# Fitting a minibinder to nickel superoxide dismutase

The target is a nickel superoxide dismutase from Actinomycetota, an enzyme that converts superoxide into oxygen and hydrogen peroxide. The site combines an extended stretch near its N-terminus with a neighbouring helical surface.

Target sequence: MKLFQPKTVVLAHCDLPCGVYDPAQAKIEALSVKACMEKYAASSDADFKSRSVAIKEERSHQVKEHLWVLWTDYFKPNHFEAYPQLHTLFNDATKLAGAAGTKGTNDVAVADKLIAKIDEIAEIFWATKK

Starting minibinder, 87 residues: GSYEPYAFQVRNSDGEPLGVLAYIEDDDPDDDDAEGDLLVVRDGVAIVFEARWRHIKRVLKRFPKLPKTEKEAEEYVDRVLRAIEES

The predicted pose of the binder on its target:
């Protein structure tokens, strides 16, 4: 078995909708992750709880994909120079999305931290749009 | 301890992003058995390689100096891809 498995391909320079970037895409999916965690906690039905986890994992992957479009395609070298924390913010947000999803956690605090990191990235994004 | 991001991004002569990004899917950055992703950005795409964190760290420790120019980045990406293939 290979140590590295090719998992997915993300467009890092898309043709359509090229030039249309919005951190709200990642935030909407992160809010969906939080909602799944809340529904898990509120239910006593094992089948419903299992589906809530599966959807949470799908949405947390979508958070990562939307973040990765910004990280790889929107932000330019001059932005990373101007905002030296930016790589760390993306790395931390990706880690939080992974912790919210594939690790099976239903801890709403993890989703709240993820949303806060997305908001920090969004502040930088809008600052670069001036 | 202190965690340095394993990430850089530059643009090639066509304006396309070129880079290597890595992260761990765990709260604990020292969990070597946790899954992680290594993103190799080239030719308008990011190829995502899933691996245990210890393997991602092993590859990145071989190339600790992050590139700042397109030429350095092309060489870095080629070496990372070769190290993945050799693993």
């Amino acid at each position: 078995m290979k140590l590295f498995q090719p998992k997915t391909v993300v467009l890092a320079h898309c043709d359509l909708p090229c030039g249309v970037y919005d951190p709200a895409q990642a935030k909407i999916e992160a809010l969906s992750v939080k909602a799944c965690m809340e529904k898990y906690a509120a239910s006593s039905d094992a089948d419903f709880k299992s589906r809530s986890v599966a959807i949470k994992e799908e949405r947390s992957h979508q958070v990562k994909e939307h973040l990765w479009v910004l990280w790889t395609d929107y932000f330019k070298p001059n932005h990373f120079e101007a905002y030296p924390q930016l790589h760390t913010l993306f790395n931390d947000a990706t880690k939080l999305a992974g912790a919210a999803g594939t690790k099976g956690t239903n801890d709403v605090a993890v989703a709240d931290k993820l949303i806060a990191k997305i908001d920090e990235i969004a502040e930088i994004f809008w600052a670069t749009k001036k | 301890g202190s965690y340095e991001p394993y990430a850089f991004q530059v643009r090639n002569s066509d304006g396309e992003p070129l880079g290597v990004l890595a992260y761990i899917e765990d709260d604990d950055p020292d969990d070597d058995d946790a899954e992680g992703d290594l993103l190799v950005v080239r030719d308008g795409v990011a190829i995502v390689f899933e691996a245990r964190w210890r393997h991602i760290k092993r590859v990145l420790k071989r190339f600790p100096k992050l590139p700042k120019t397109e030429k350095e980045a092309e060489e870095y990406v080629d070496r990372v891809l070769r190290a993945i293939e050799e693993s």

All structures and effects on binding here are computed predictions, not measurements. Each candidate makes substitutions in the baseline, the best binder so far.

## 1. Gly44→Val

Problem: Binder Gly44, in a loop, forms a backbone hydrogen bond with target Ala12. What does valine do here?

Solution: Predicted affinity decreases, and no reliable bound arrangement emerges. The loop may need a backbone shape that glycine adopts more easily than branched valine. The starting design remains the baseline.

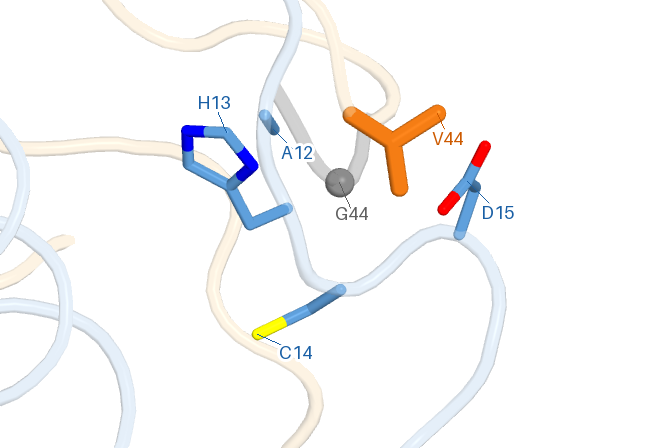
Gly44→Val, with the old residue gray, the new one orange, and target Ala12, His13, Cys14 and Asp15 blue. The close-ups each come from a single predicted structure, whose polar contacts are dashed; a bond that most other predictions lack is treated as absent in the text.

## 2. Pro17→Glu and Val48→Leu

Problem: Binder Pro17, in strand 2, touches target Ala12 and Thr72. Binder Val48, in strand 4, pairs with the backbone of target Lys7 and Thr8 and touches Trp68. How do glutamate and leucine fare?

Solution: The candidate ranks worse and is dropped. Its placement is uncertain; losing proline's rigidity or valine's preference for strands could be responsible.

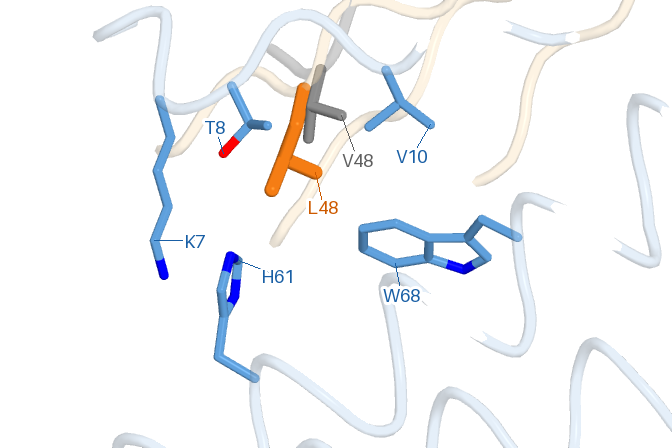
Val48→Leu near target Lys7, Thr8 and Trp68.

## 3. Ile24→Leu and Val59→Arg

Problem: Binder Ile24, in strand 2, grazes target Lys95, while binder Val59, in helix 1, rests against target Phe4. What follows from leucine and arginine?

Solution: Predicted affinity decreases sharply, so the baseline stays. No convincing complex forms. A long, charged side chain beside target Phe4 is the likelier cause, though neither substitution is tested alone.

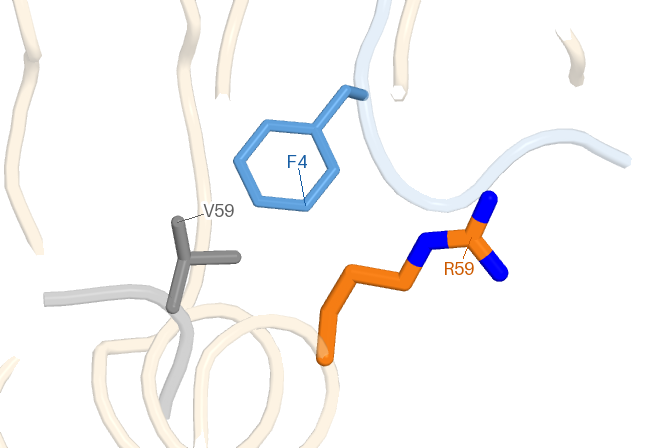
Val59→Arg, overlaid on the baseline's pose beside target Phe4.

## 4. Glu16→Arg and Ala46→Met

Problem: Binder Glu16, in strand 2, touches target His13, and binder Ala46, in strand 4, pairs with the backbone of target Val10. What do arginine and methionine change?

Solution: The candidate comes out ahead in the prediction and becomes the baseline. Arginine forms a salt bridge with target Asp15. Methionine pairs with target Val9 and nestles against Val9, Leu11 and Trp68, while binder Gly44 gains a backbone bond to target Leu11. Charge pairing, added nonpolar contact or both may help.

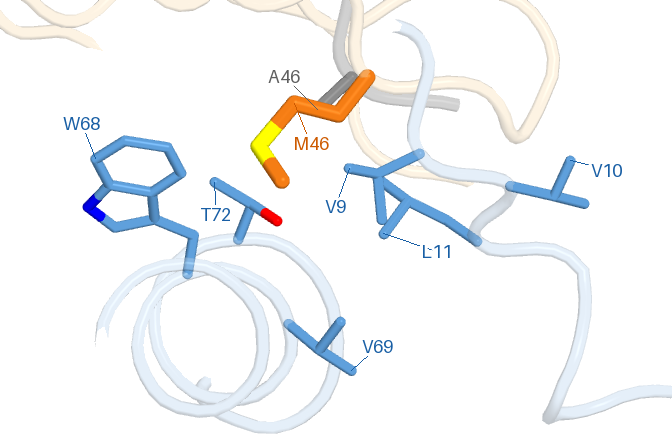
Ala46→Met among target Val9, Val10, Leu11 and Trp68.

## 5. Val48→Ile and His55→Trp

Problem: Binder Val48 contacts target Lys7 and Trp68, and binder His55, in helix 1, lies against target Leu3 and Phe4. How do larger side chains perform?

Solution: The modelled interface deteriorates, and neither is kept. Both retain their partners and isoleucine adds target Val9, but the bond from binder Gly44 to target Leu11 disappears. Extra bulk may disturb the strand alignment.

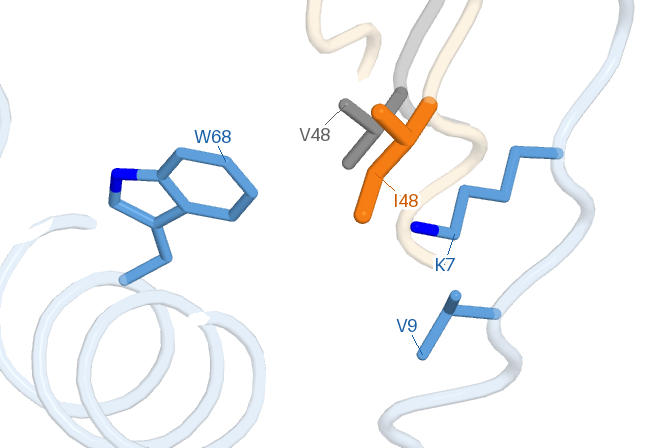
Val48→Ile beside target Lys7, Val9 and Trp68.

## 6. Arg11→Lys

Problem: Binder Arg11, in strand 1, hydrogen-bonds to the backbone of target Asp73 and Phe75, near the similarly charged Lys76. How does lysine compare?

Solution: It ranks worse, so arginine stays. Lysine touches target Lys76 without either bond, the strand pairing shifts, and binder Asp37 loses its salt bridge to target Lys64. Keeping a positive charge here without compensating hydrogen bonds may be costly.

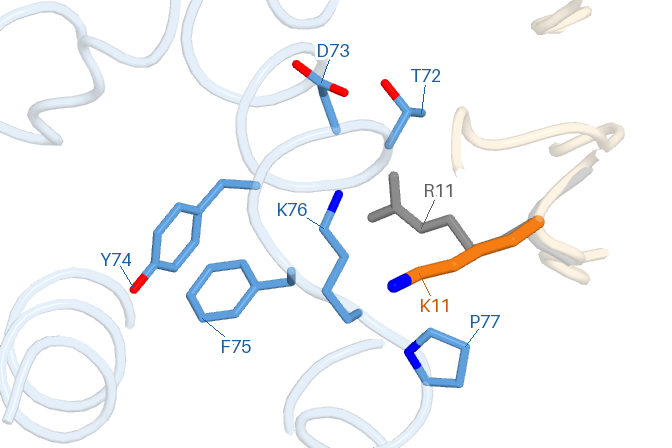
Arg11→Lys near target Asp73, Phe75 and Lys76.

## 7. Met46→Ala and His55→Asp

Problem: Binder Met46 touches target Val9, Leu11 and Trp68, and binder His55 touches target Leu3 and Phe4. What happens with alanine and aspartate?

Solution: Predicted affinity is essentially unchanged, and the baseline stands. Aspartate keeps histidine's partners, alanine pairs with target Val10, and binder Val48 regains its bond to target Thr8. The altered pairing may offset the lost packing, or the substitutions may offset each other.

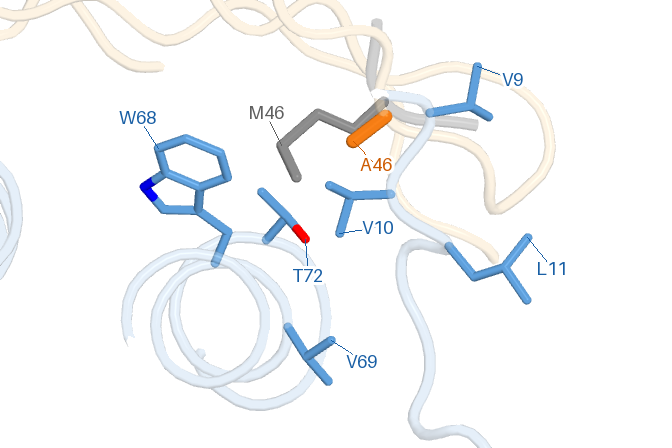
Met46→Ala among target Val9, Val10, Leu11 and Trp68.

## 8. Glu25→Asp and Ile56→Glu

Problem: Binder Glu25, in a loop, forms a salt bridge with target Lys64 and touches Gly98. Binder Ile56, in helix 1, brushes target Phe4. Where do aspartate and glutamate leave the design?

Solution: It comes out far behind in the prediction and is discarded, with no dependable pose. Aspartate may be too short for the bridge, or glutamate may disrupt the nonpolar surroundings of target Phe4.

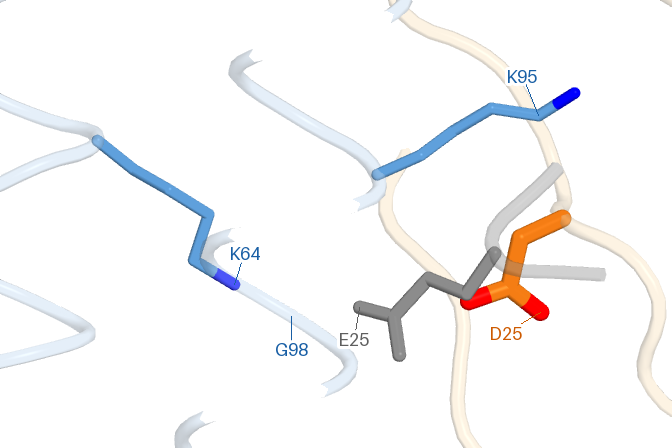
Glu25→Asp near target Lys64, Lys95 and Gly98.

## 9. Asp37→Asn and Phe49→Tyr

Problem: Binder Asp37, in strand 3, forms a salt bridge with target Lys64 and touches Trp68. Binder Phe49, in strand 4, lies against target Phe4 and Pro6. What do asparagine and tyrosine do?

Solution: Predicted affinity increases, and both enter the baseline. Asparagine only skims the old partners, while tyrosine preserves the aromatic packing. These contacts do not explain the gain.

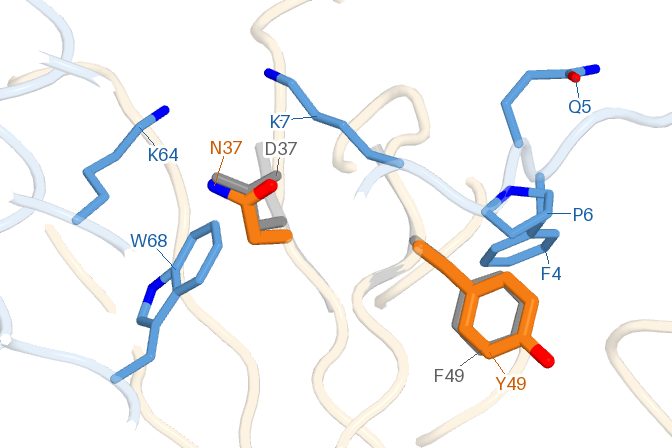
Phe49→Tyr and Asp37→Asn with target Phe4, Pro6, Lys64 and Trp68.

## 10. Gln9→Ala and Val48→Ile

Problem: Binder Gln9, in strand 1, hydrogen-bonds to the backbone of target Trp71, Thr72 and Phe75. Binder Val48 contacts target Lys7 and Trp68. How do alanine and isoleucine rank?

Solution: They rank far worse and are dropped. Isoleucine keeps valine's contacts, but alanine loses glutamine's bonds, and binder Tyr23 loses its hold on target Trp68 and Trp71. The missing bonds probably matter, although isoleucine may share the cost.

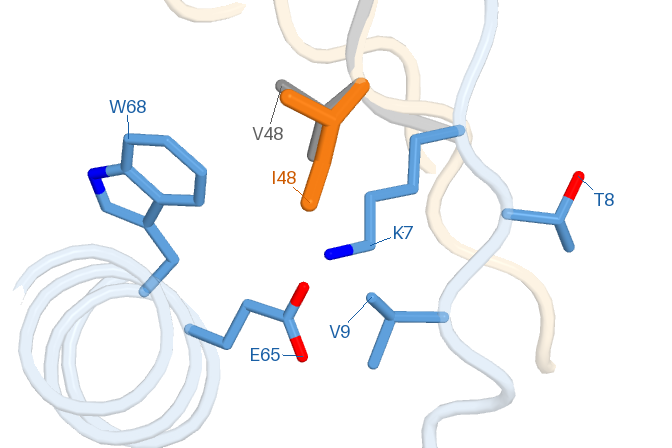
Val48→Ile near target Lys7, Val9 and Trp68.

## 11. Arg16→Leu

Problem: In the current baseline, binder Arg16 leans on target His13. What is the effect of leucine?

Solution: Predicted affinity decreases steeply, and arginine stays. Leucine finds no consistent target contact, suggesting that this position benefits from a long side chain with a polar tip.

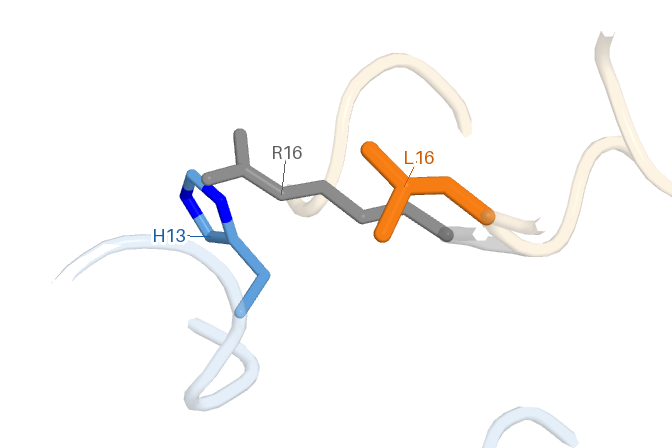
Arg16→Leu beside target His13.

## 12. Tyr49→Met

Problem: Binder Tyr49 sits against target Phe4 and Pro6. How does flexible methionine compare?

Solution: The modelled interface deteriorates greatly, so tyrosine remains. Methionine makes only glancing contacts, and a new salt bridge from binder Glu35 to target Lys7 does not compensate. A flat ring probably fits the two target rings better.

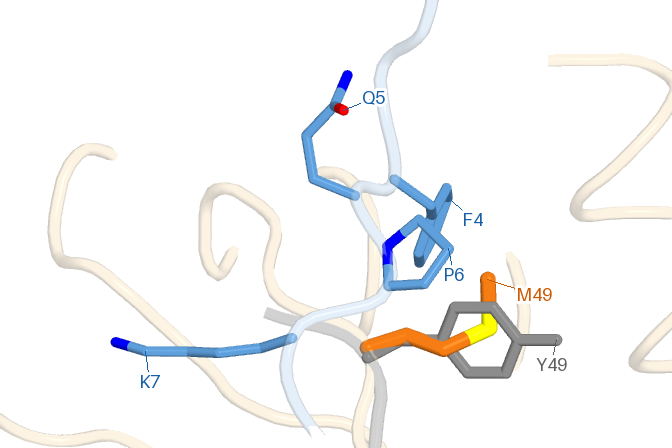
Tyr49→Met alongside target Phe4, Gln5, Pro6 and Lys7.

## 13. Asp14→Ala and Ile47→Ala

Problem: Binder Asp14, in a loop, just reaches target His13, and binder Ile47, in strand 4, grazes target Pro6 and Thr8. What if both become alanine?

Solution: The candidate ranks far worse and is set aside. Only a faint contact between binder Ala47 and target Thr8 remains. Such small contact losses hardly explain the result; the binder's own loop or sheet may be destabilized.

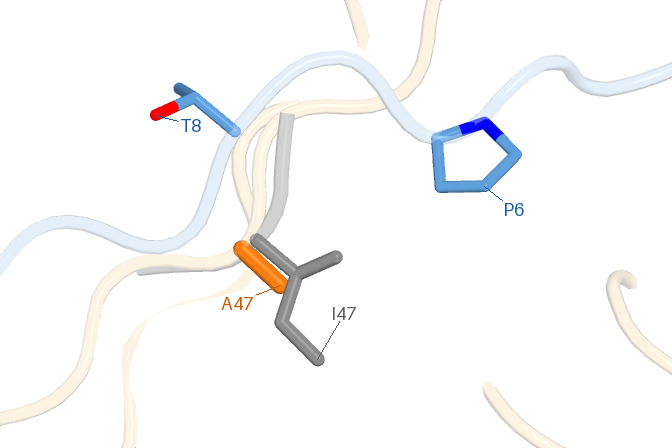
Ile47→Ala near target Pro6 and Thr8.

## 14. Met46→Ala

Problem: Binder Met46 now rests on target Trp68 and Thr72. What does alanine do on its own?

Solution: Predicted affinity decreases greatly, and methionine is retained. Alanine pairs with target Val10 but loses the helix contacts, and binder Tyr23 loses its bond to target Trp68. Methionine's reach seems valuable here. Candidate 7 has a different baseline and also carries His55→Asp, so that value apparently depends on context.

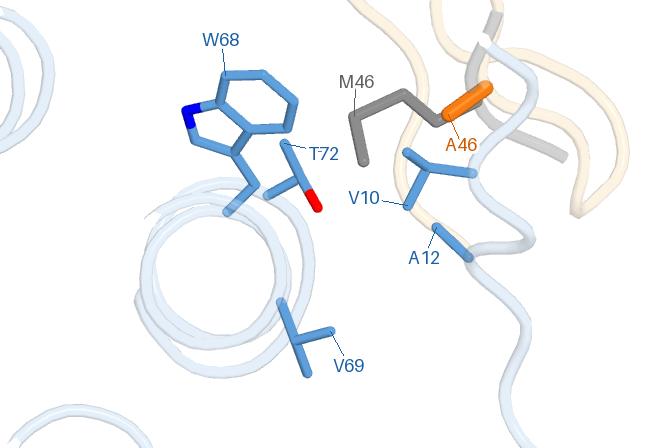
Met46→Ala among target Val10, Trp68 and Thr72.

## 15. Leu21→Val and His55→Val

Problem: Binder Leu21, in strand 2, touches target Trp71, while binder His55 touches target Leu3 and Phe4. How do two valines fare?

Solution: They come out behind in the prediction, leaving the baseline unchanged. Both keep the same partners, so the contacts give no clear reason.

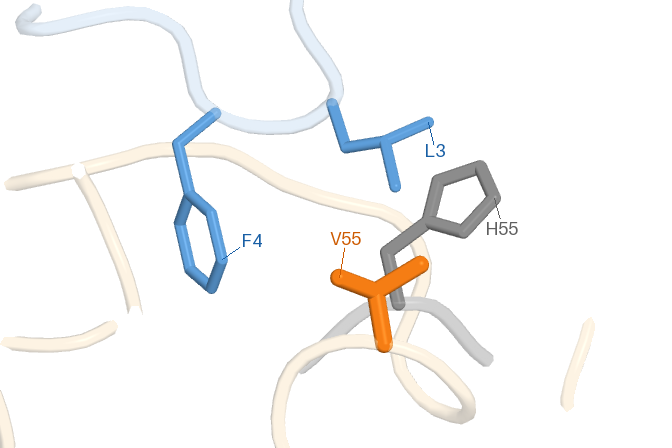
His55→Val beside target Leu3 and Phe4.

## 16. Tyr3→Thr and Arg11→Gln

Problem: Binder Tyr3, in a loop, touches target Asn91, and binder Arg11 bonds to the backbone of target Asp73 and Phe75. What follows from threonine and glutamine?

Solution: The ranking stays about level, and neither is adopted. Threonine scarcely reaches target Asn91, and glutamine touches target Lys76 without the backbone bonds. Unlike lysine in candidate 6, it removes a charge repulsion, which may balance the loss.

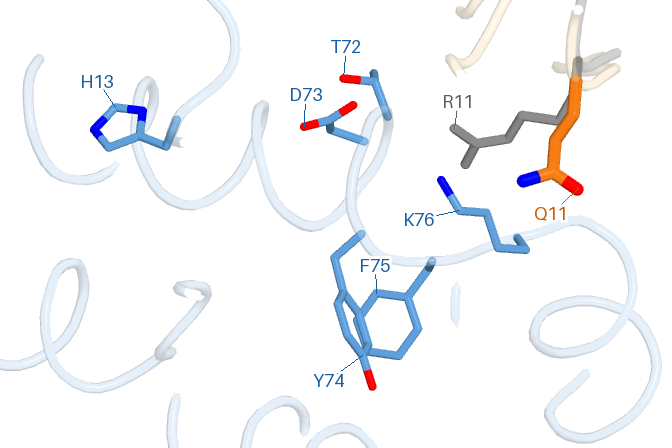
Arg11→Gln near target Asp73, Phe75 and Lys76.

## 17. Gly19→Thr

Problem: Binder Gly19, in strand 2, has no persistent target contact. What does threonine do here?

Solution: The modelled interface improves, and the substitution is kept. Threonine touches target Thr72 and hydrogen-bonds to its backbone. Binder Leu21 and Leu39 also meet that residue, though binder Pro17 leaves it. Threonine probably fills a gap while favoring the strand conformation.

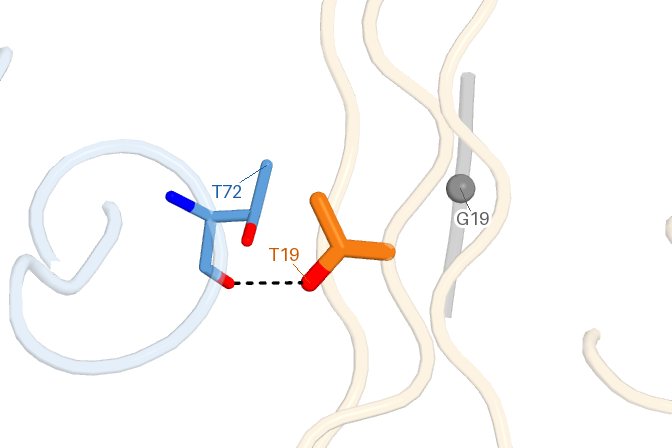
Gly19→Thr beside target Thr72.

## What the target wants

Candidate 17 is the best design and ranks far better than the start. It carries Glu16→Arg, Gly19→Thr, Asp37→Asn, Ala46→Met and Phe49→Tyr.

Final sequence: GSYEPYAFQVRNSDGRPLTVLAYIEDDDPDDDDAEGNLLVVRDGVMIVYEARWRHIKRVLKRFPKLPKTEKEAEEYVDRVLRAIEES

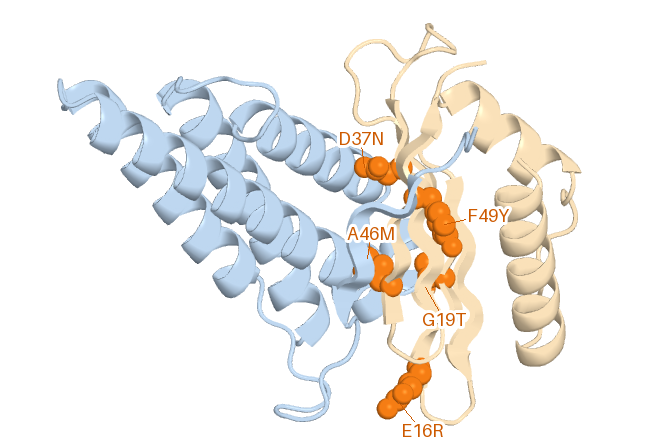
The final complex, with the target pale blue, the binder pale orange and the substituted side chains as orange spheres.

Along the target's N-terminal stretch, the predictions favor backbone pairing from binder Val48 and Glu50 to target Lys7 and Gln5. They also favor an aromatic ring at binder position 49, which surrounds target Phe4 together with binder His55 and the nonpolar Ile56, Val59 and Ile84.

On the helical surface, they favor a long nonpolar side chain at binder position 46 against target Trp68, and threonine at binder position 19 against target Thr72. Binder Leu21 and Tyr23 cover target Trp71, binder Gln9 and Arg11 offer hydrogen bonds to the target backbone, and binder Glu25 pairs with target Lys64. Arginine is preferred to leucine at binder position 16, although it is not among the final model's contacts.

Within the binder, the predictions argue against valine at 44, lysine at 11 and methionine at 49. Less certainly, because these substitutions come in pairs, they discourage charges at 56 and 59, extra bulk at 48, and trimming Gln9, Asp14 or Ile47 to alanine.